# Fitting a helical minibinder to a nucleotidyltransferase domain protein

The target was a nucleotidyltransferase domain protein from Acididesulfobacillus acetoxydans. Its binding site spanned a helix bearing arginines and leucines, neighbouring strands with acidic and hydrophobic side chains, and the surrounding loops and helical segments.

Target sequence: MLAFEAEIADITRQIGERFNPEQVYLFGSCAKGWAHSRSDIDLCIIMPTRDKRVLVRDMLLELNYERDVDIVVYTPEEWSKHSQDPSTFANVIRRTGVKLRG

The starting design was a 71-residue minibinder that met this site with two helices.

Starting sequence: QDLDEKYNEIEYIFQKRIGRRVRKVIKEVRKEFPGNEKESKAEMKAKIDKIMDEFEKMLDKELKYLKKILQ

Backbone model:
């Protein structure tokens, strides 16, 4: 059971509508069931971009959220390479996260 | 292998730090410009870009240092 399910579903809907990513994973304390009242929602976004930092800026400016949201971005090429490598955070997200879209 | 892991870890930490700082700036600017969302969005973009430039420089320094250690 996911903590803050309605908030996570709403932010995922907004991300899908505005940015159309290939995949979205929930990770961190919410995905592991360790969330508390001040926990952030940690999201991993997989989509093409020429500049991951600009994409994060645009998401944080354009999305509506009350609970703090952390966004980590991988391009599909990075995700394909790193999510298969057990030594990376992308692999941890793939193995332990909750896929929300894609 | 170890170098790739360190790069991913450092970038992950910086993306989280950037995210937290960006949210704080958005909240502060919205308090300063209530009722003028277009002007406040332009100011938020400028402040956020400066924060991202600062962190990009820090990330570049950390990556150069890591390469030097692992040679």
């Amino acid at each position: 059971m996911l903590a803050f399910e309605a908030e996570i579903a709403d932010i995922t809907r907004q991300i899908g509508e505005r940015f159309n990513p290939e995949q979205v994973y929930l990770f961190g304390s919410c995905a592991k069931g360790w969330a508390h009242s001040r926990s952030d929602i940690d999201l991993c976004i997989i989509m093409p971009t020429r500049d991951k930092r600009v994409l994060v800026r645009d998401m944080l400016l354009e999305l509506n959220y009350e609970r703090d949201v952390d966004i980590v971005v991988y391009t599909p090429e990075e995700w394909s390479k790193h999510s298969q490598d057990p030594s990376t955070f992308a692999n941890v997200i793939r193995r332990t996260g909750v896929k929300l879209r894609g | 292998q170890d170098l790739d892991e360190k790069y991913n870890e450092i970038e992950y930490i910086f993306q989280k730090r950037i995210g937290r700082r960006v949210r704080k700036v958005i909240k502060e600017v919205r308090k300063e410009f209530p009722g003028n969302e277009k002007e406040s969005k332009a100011e938020m973009k400028a402040k956020i870009d400066k924060i991202m430039d600062e962190f990009e420089k820090m990330l570049d320094k950390e990556l150069k240092y890591l390469k030097k250690i692992l040679q």

All the binding outcomes and structures described here came from computation, and none was measured. Each variant was made from the running best and compared with it.

## The target helix and the neighbouring aspartates

The first variant, Ile48Asn in the binder's second helix, was predicted to impair binding. Isoleucine had rested against the target's Arg57 and Leu61, whereas the asparagine variant could not be placed reliably on the target. A polar amide was probably a poor partner for a leucine and the hydrocarbon stem of an arginine. The starting design remained the running best.

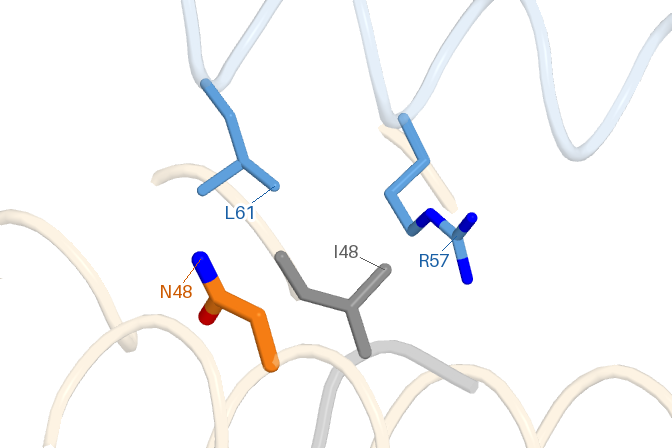
Ile48Asn beside target Arg57 and Leu61, with the old side chain in gray, the new one in orange and target residues in blue. These views use one predicted model apiece and draw its polar contacts as dashes; the text goes by what most predictions agree on, which may be fewer bonds.

Glu56Asp, farther along that helix, left predicted binding about the same and was not kept. Both acids lay against the target's Arg53 and formed a salt bridge with it, so the shorter side chain apparently had enough reach.

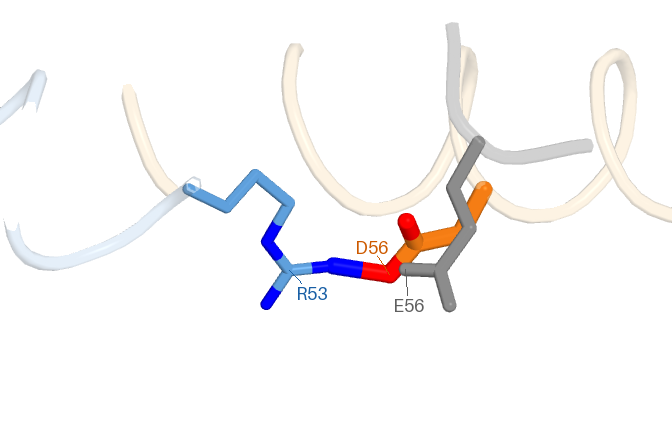
Glu56Asp next to target Arg53.

Lys16Ile and Ile26Leu, made together in the first helix, had a neutral predicted effect. Binder position 16 gave up salt bridges to target Asp42 and Asp70, while still touching Asp70 and now also Val72. Position 26 kept target Leu60 but lost Leu61. Gains and losses may have cancelled, though the pairing hid each substitution's share. Neither was carried forward.

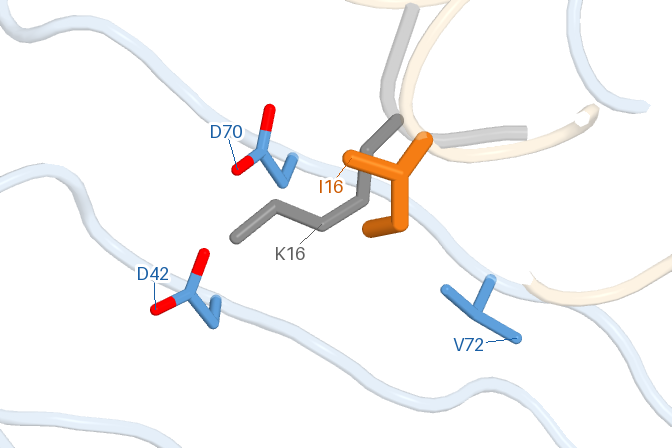
Lys16Ile with target Asp42, Asp70 and Val72.

With Arg23Tyr, also in the first helix, the modelled interaction got weaker. Arginine had formed salt bridges with target Asp40, Asp68 and Asp70, leaned on Tyr65, Asp68 and Val69, and hydrogen-bonded to the Val69 backbone. The tyrosine variant gave no dependable bound structure and was dropped. Its rigid ring may have been hard to accommodate beside this target loop.

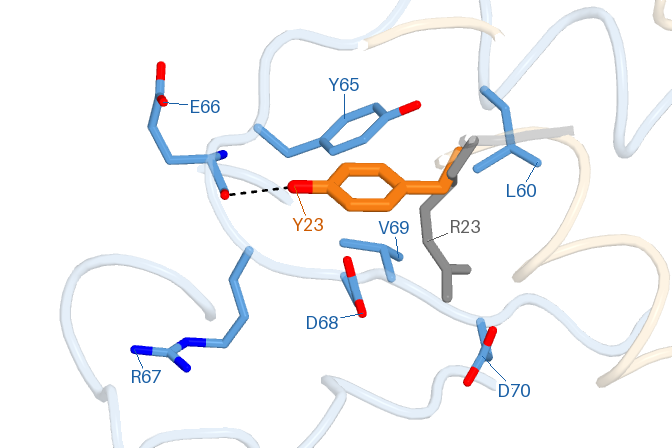
Arg23Tyr among target Tyr65, Asp68, Val69 and Asp70.

Asn8Ile, near the start of the first helix, made no appreciable difference to predicted binding. A hydrogen bond to target His82 gave way to nonpolar contact with His82 and Tyr74. That looked like an even trade, and asparagine stayed.

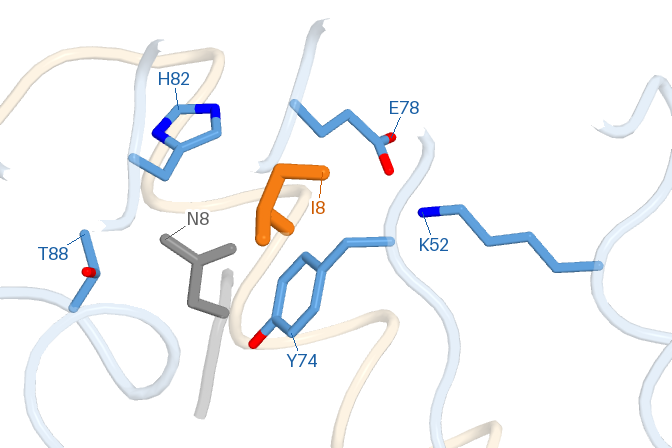
Asn8Ile near target Tyr74, His82 and Thr88.

Arg23Leu was predicted to improve binding and became the running best. Leucine kept contact with target Tyr65 and Asp68 but surrendered the arginine's salt bridges and backbone hydrogen bond. Among other shifts along the helix, binder Ile18 now touched target Arg53, and binder Lys16 reached target Val72 while losing its bridge to Asp42.

Exposed salt bridges can be worth little, because both partners must shed water to form them. Taken with the tyrosine result, this suggested that a medium-sized aliphatic side chain fitted here better than either a long cation or an aromatic ring.

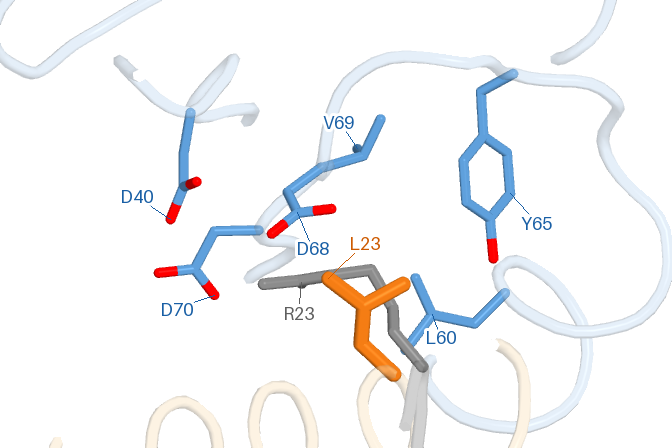
Arg23Leu with target Asp40, Tyr65, Asp68 and Asp70.

## Around the target's Phe89 and Arg53

Combining Tyr12Lys with Arg20Phe in the first helix had a strongly negative predicted effect. Binder Tyr12 had covered target Val72 and Phe89, and binder Arg20 had paired with target Asp40 and Asp70. No trustworthy arrangement of the complex emerged afterwards. Putting a charge on a hydrophobic patch could have been responsible, as could taking one away from an acidic patch. Both substitutions were discarded.

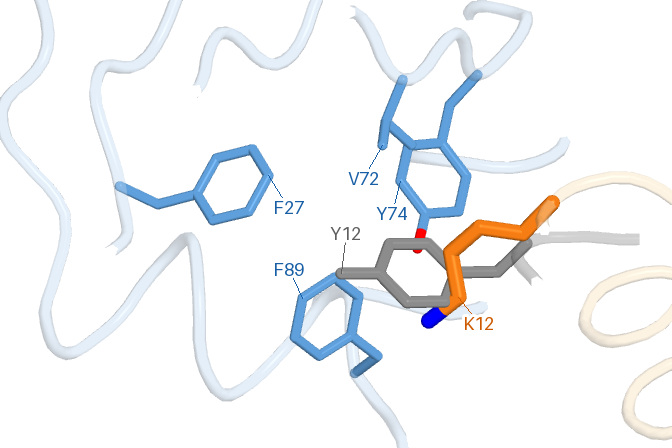
Tyr12Lys facing target Phe27, Val72, Tyr74 and Phe89.

Leu59Glu, in the second helix, weakened the modelled interaction and was not kept. Leucine had only grazed target Arg53, and the variant's binding geometry was too uncertain to read. The contacts did not explain the loss, since an acid near an arginine would ordinarily seem reasonable.

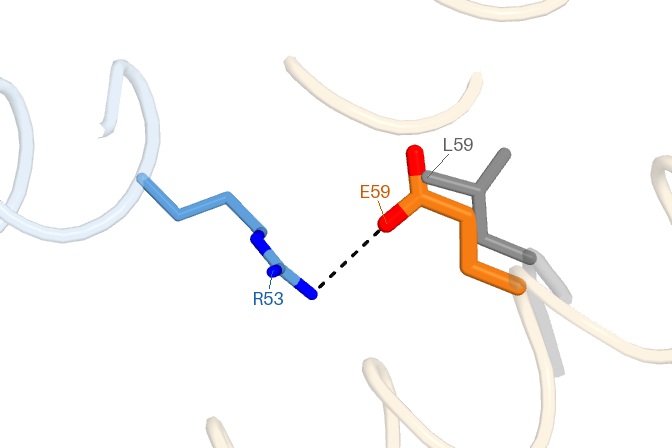
Leu59Glu beside target Arg53.

With Ile18Tyr in the first helix, the modelled interaction got much stronger. Isoleucine had touched only target Arg53. Tyrosine kept that contact, extended to Val56 and hydrogen-bonded to the Arg53 backbone. Binder Gln15 also regained contact with target Val72, and binder Lys16 recovered its bridge to target Asp42.

The ring probably filled space against the target helix that isoleucine could not reach, while its hydroxyl gave it a polar anchor. This variant became the running best.

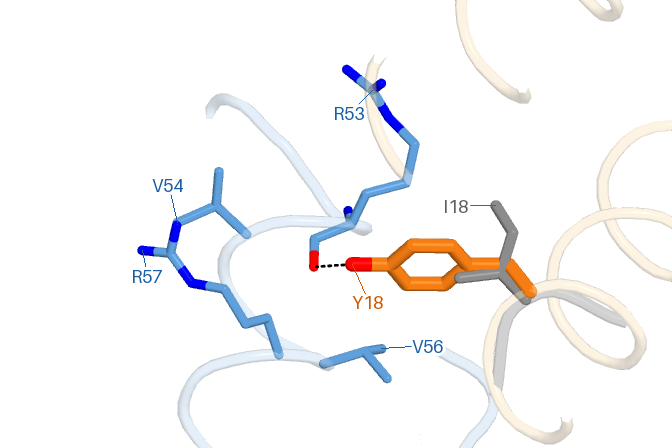
Ile18Tyr against target Arg53, Val54, Val56 and Arg57.

Tyr12Phe was predicted to bind about as well as the running best, so tyrosine stayed. Phenylalanine retained target Val72 and Phe89 and added Phe27, Tyr74 and Ile93. The hydroxyl therefore seemed dispensable, and touching more of this hydrophobic patch brought no evident advantage.

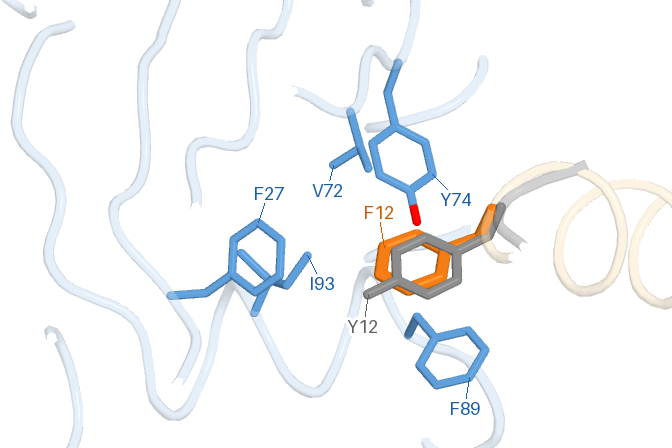
Tyr12Phe among target Phe27, Val72, Tyr74, Phe89 and Ile93.

For Met52Gln, in the second helix, the predicted effect was negative. Methionine had lain across target Arg53, Val54 and Arg57, with a backbone hydrogen bond to Arg53. Glutamine touched only Arg53 of these and hydrogen-bonded to target Asp51. Meanwhile, binder Glu56 lost its bridge to Arg53 and sat near the like-charged Asp51. The new hydrogen bond apparently could not repay those losses, and methionine was retained.

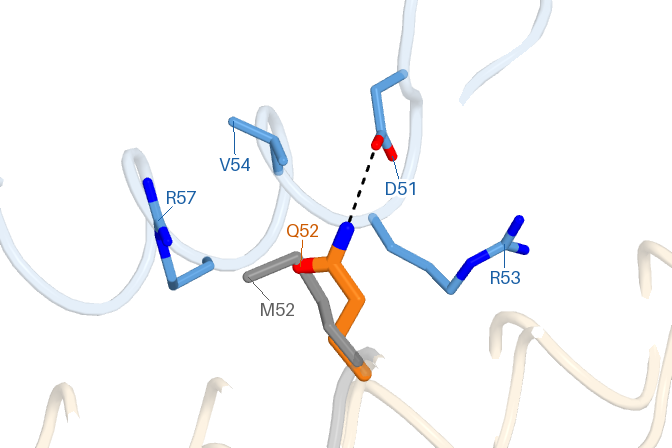
Met52Gln with target Asp51, Arg53, Val54 and Arg57.

## The target strand and the Leu60–Leu61 patch

Gly19Ser, in the first helix, strengthened the modelled interaction and was carried forward. Glycine had made only glancing contact with target Leu60, whereas serine hydrogen-bonded to the backbone of Ile71 in the target strand. A small hydroxyl side chain plausibly satisfied a backbone group without crowding the interface. Serine also costs a helix less stability than glycine does, which may have helped. The gain came despite some lost contacts on the binder's second helix.

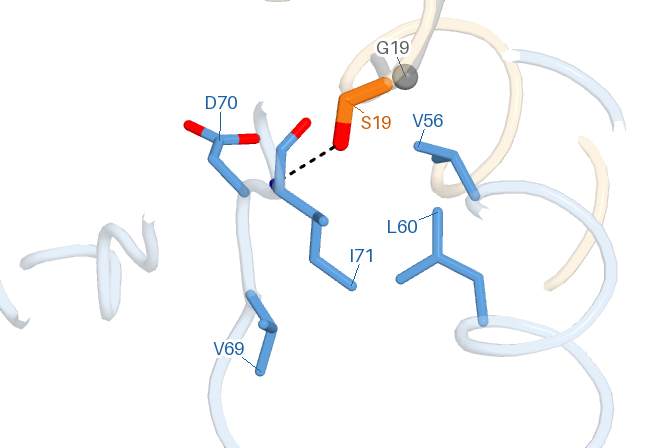
Gly19Ser near target Leu60, Asp70 and Ile71.

Lys16Arg in the first helix and Lys41Leu in the second together had a positive predicted effect, and both entered the running best. Binder Lys16 had bridged to target Asp42 and touched Val72. Arginine preserved those contacts, added a bridge to Asp70 and rested against Phe27. Binder Lys41 had scarcely reached target Leu61, while leucine settled against Leu61 and Glu62.

Arginine's broad guanidinium group can span neighbouring acids, and leucine suits a nonpolar neighbour. Either could have produced the gain, and neither was tested alone.

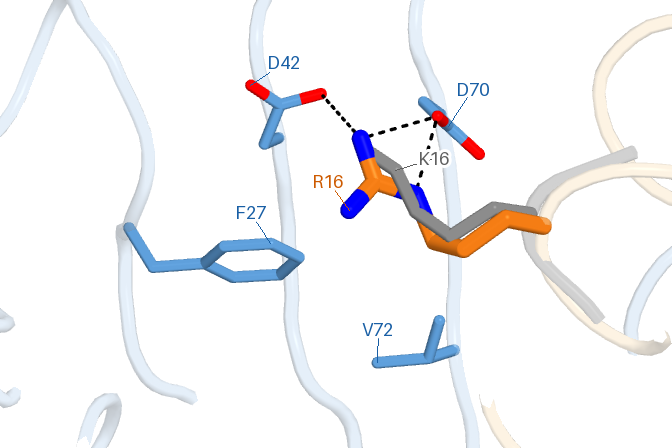
Lys16Arg with target Phe27, Asp42, Asp70 and Val72.

Ile26Val left the modelled interaction essentially unchanged and was not adopted. Valine reached target Leu60 and Leu61 just as isoleucine had. Along with the earlier leucine variant, this suggested that the position tolerated several aliphatic shapes.

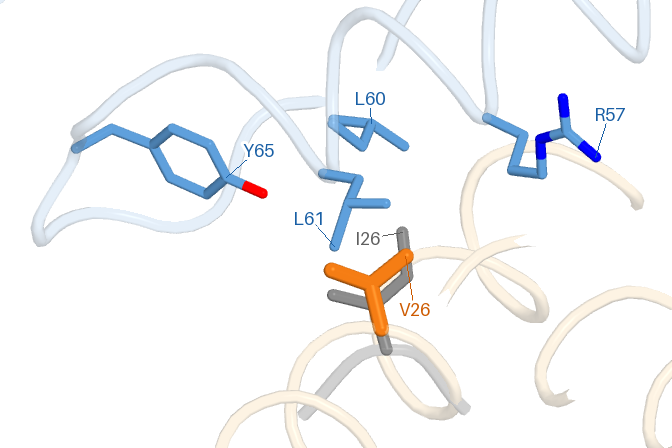
Ile26Val beside target Leu60 and Leu61.

Lys41's replacement was changed again in a variant combining Leu41His and Ile48Ser, which was predicted to impair binding severely. Histidine let go of target Glu62 and only brushed Leu61. Serine stayed against target Arg57 and hydrogen-bonded to it, but lost Leu61. Between them, binder Lys45 also lost Leu61, along with its bridges to target Asp58 and Glu62.

Uncovering Leu61 was a likely cause, consistent with Ile48Asn, although the damage could not be assigned to either substitution. The pair was rejected.

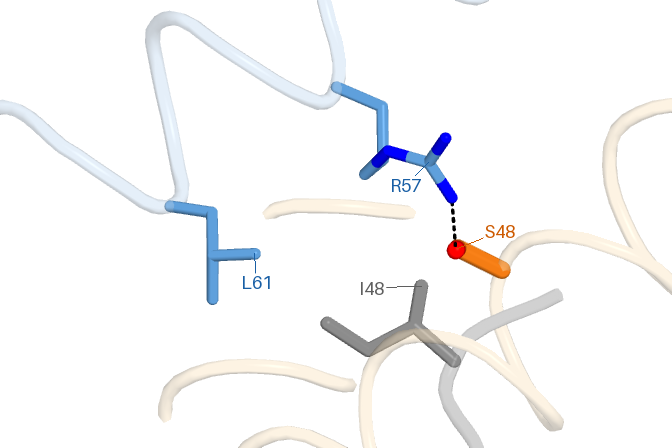
Ile48Ser next to target Arg57 and Leu61.

## The two ends of the interface

Arg30Lys, late in the first helix, was neutral for predicted binding. Arginine had hydrogen-bonded to the backbone of target Leu60 and Leu61. Lysine kept the bond to Leu61 and lay against that residue, which seemed to serve equally well. The running best was unchanged.

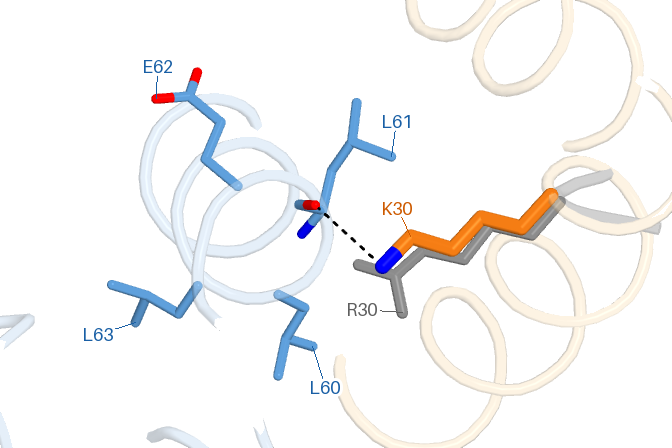
Arg30Lys near target Leu60, Leu61, Glu62 and Leu63.

At the other end of that helix, Glu9Asn produced no clear change in the modelled interaction. Glutamate had touched target Thr88 and hydrogen-bonded to the Phe89 backbone. Asparagine did the same, adding a bond to the Ser87 backbone and closer packing with Phe89. These additions along a target loop apparently counted for little, and the substitution was left out.

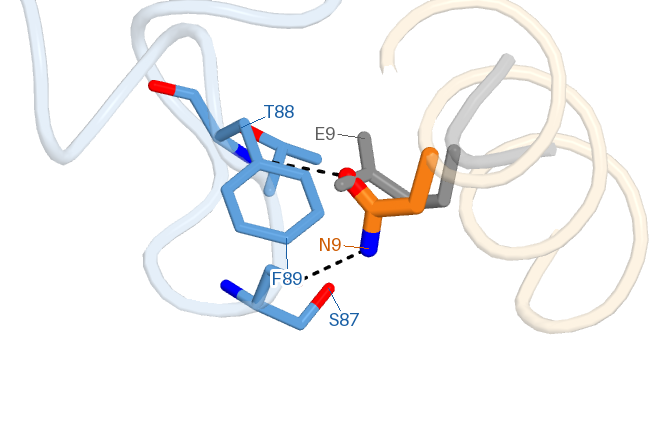
Glu9Asn alongside target Ser87, Thr88 and Phe89.

Asn8Thr was predicted neither to improve nor to impair binding, and it was not kept. Both side chains sat against target His82. As with isoleucine earlier, the position appeared permissive.

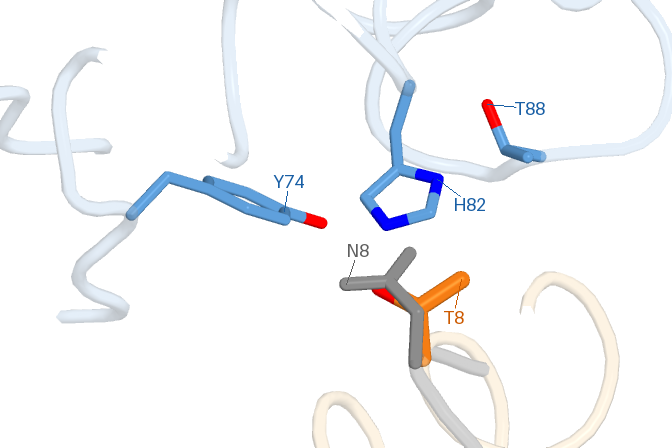
Asn8Thr with target Tyr74, His82 and Thr88.

With Arg30Met, predicted binding held level. Methionine replaced the hydrogen bonds to the backbone of target Leu60 and Leu61 with nonpolar contact on Leu61, implying that neither those bonds nor the charge was essential. Arginine stayed.

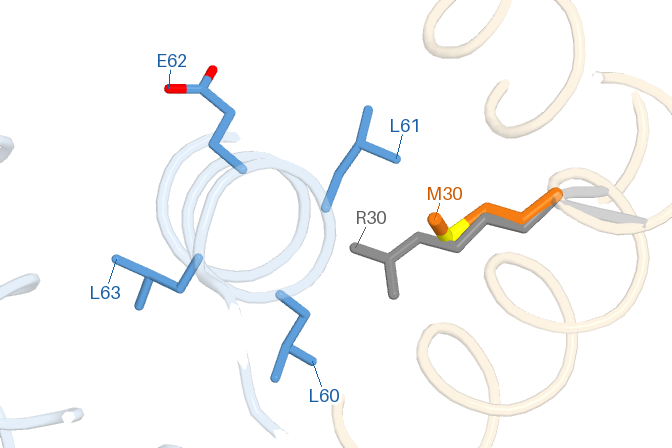
Arg30Met beside target Leu60, Leu61, Glu62 and Leu63.

## The interface as a whole

The best design overall carried Lys16Arg, Ile18Tyr, Gly19Ser, Arg23Leu and Lys41Leu. Its modelled interaction was much stronger than that of the starting design, and its interface was predicted with confidence.

Final sequence: QDLDEKYNEIEYIFQRRYSRRVLKVIKEVRKEFPGNEKESLAEMKAKIDKIMDEFEKMLDKELKYLKKILQ

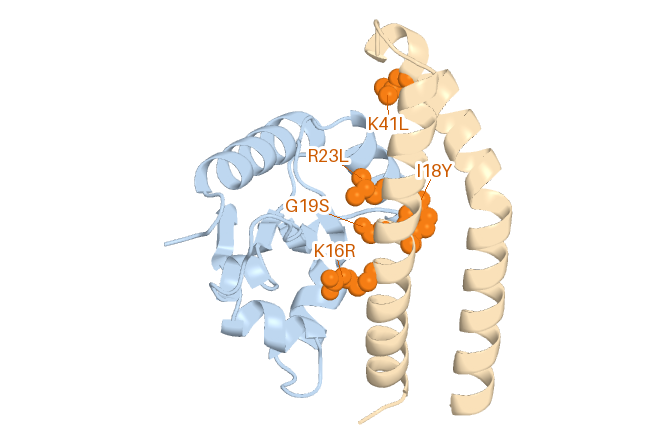
The final complex, with the target in pale blue, the binder in pale orange and side chains that differ from the start as orange spheres.

On the binder's first helix, the predictions favored tyrosine at 18 against target Arg53 and Val56, serine at 19 bonded to the target's Ile71 backbone, and leucine at 23 beside target Tyr65. They accepted either tyrosine or phenylalanine at 12 over target Val72 and Phe89, and an aliphatic residue at 26. Arginines at 16 and 20 faced the target's aspartates in the best design, though those positions were only varied in pairs.

On the second helix, the predictions favored nonpolar cover for the target helix from Arg53 to Leu61: isoleucine at 48, methionine at 52 and, on paired evidence, leucine at 41. Binder positions 8, 9, 30 and 56 tolerated the alternatives tried. The predictions argued against polar replacements at 48 and 52, tyrosine at 23, glutamate at 59, and the combinations of lysine at 12 with phenylalanine at 20 and histidine at 41 with serine at 48.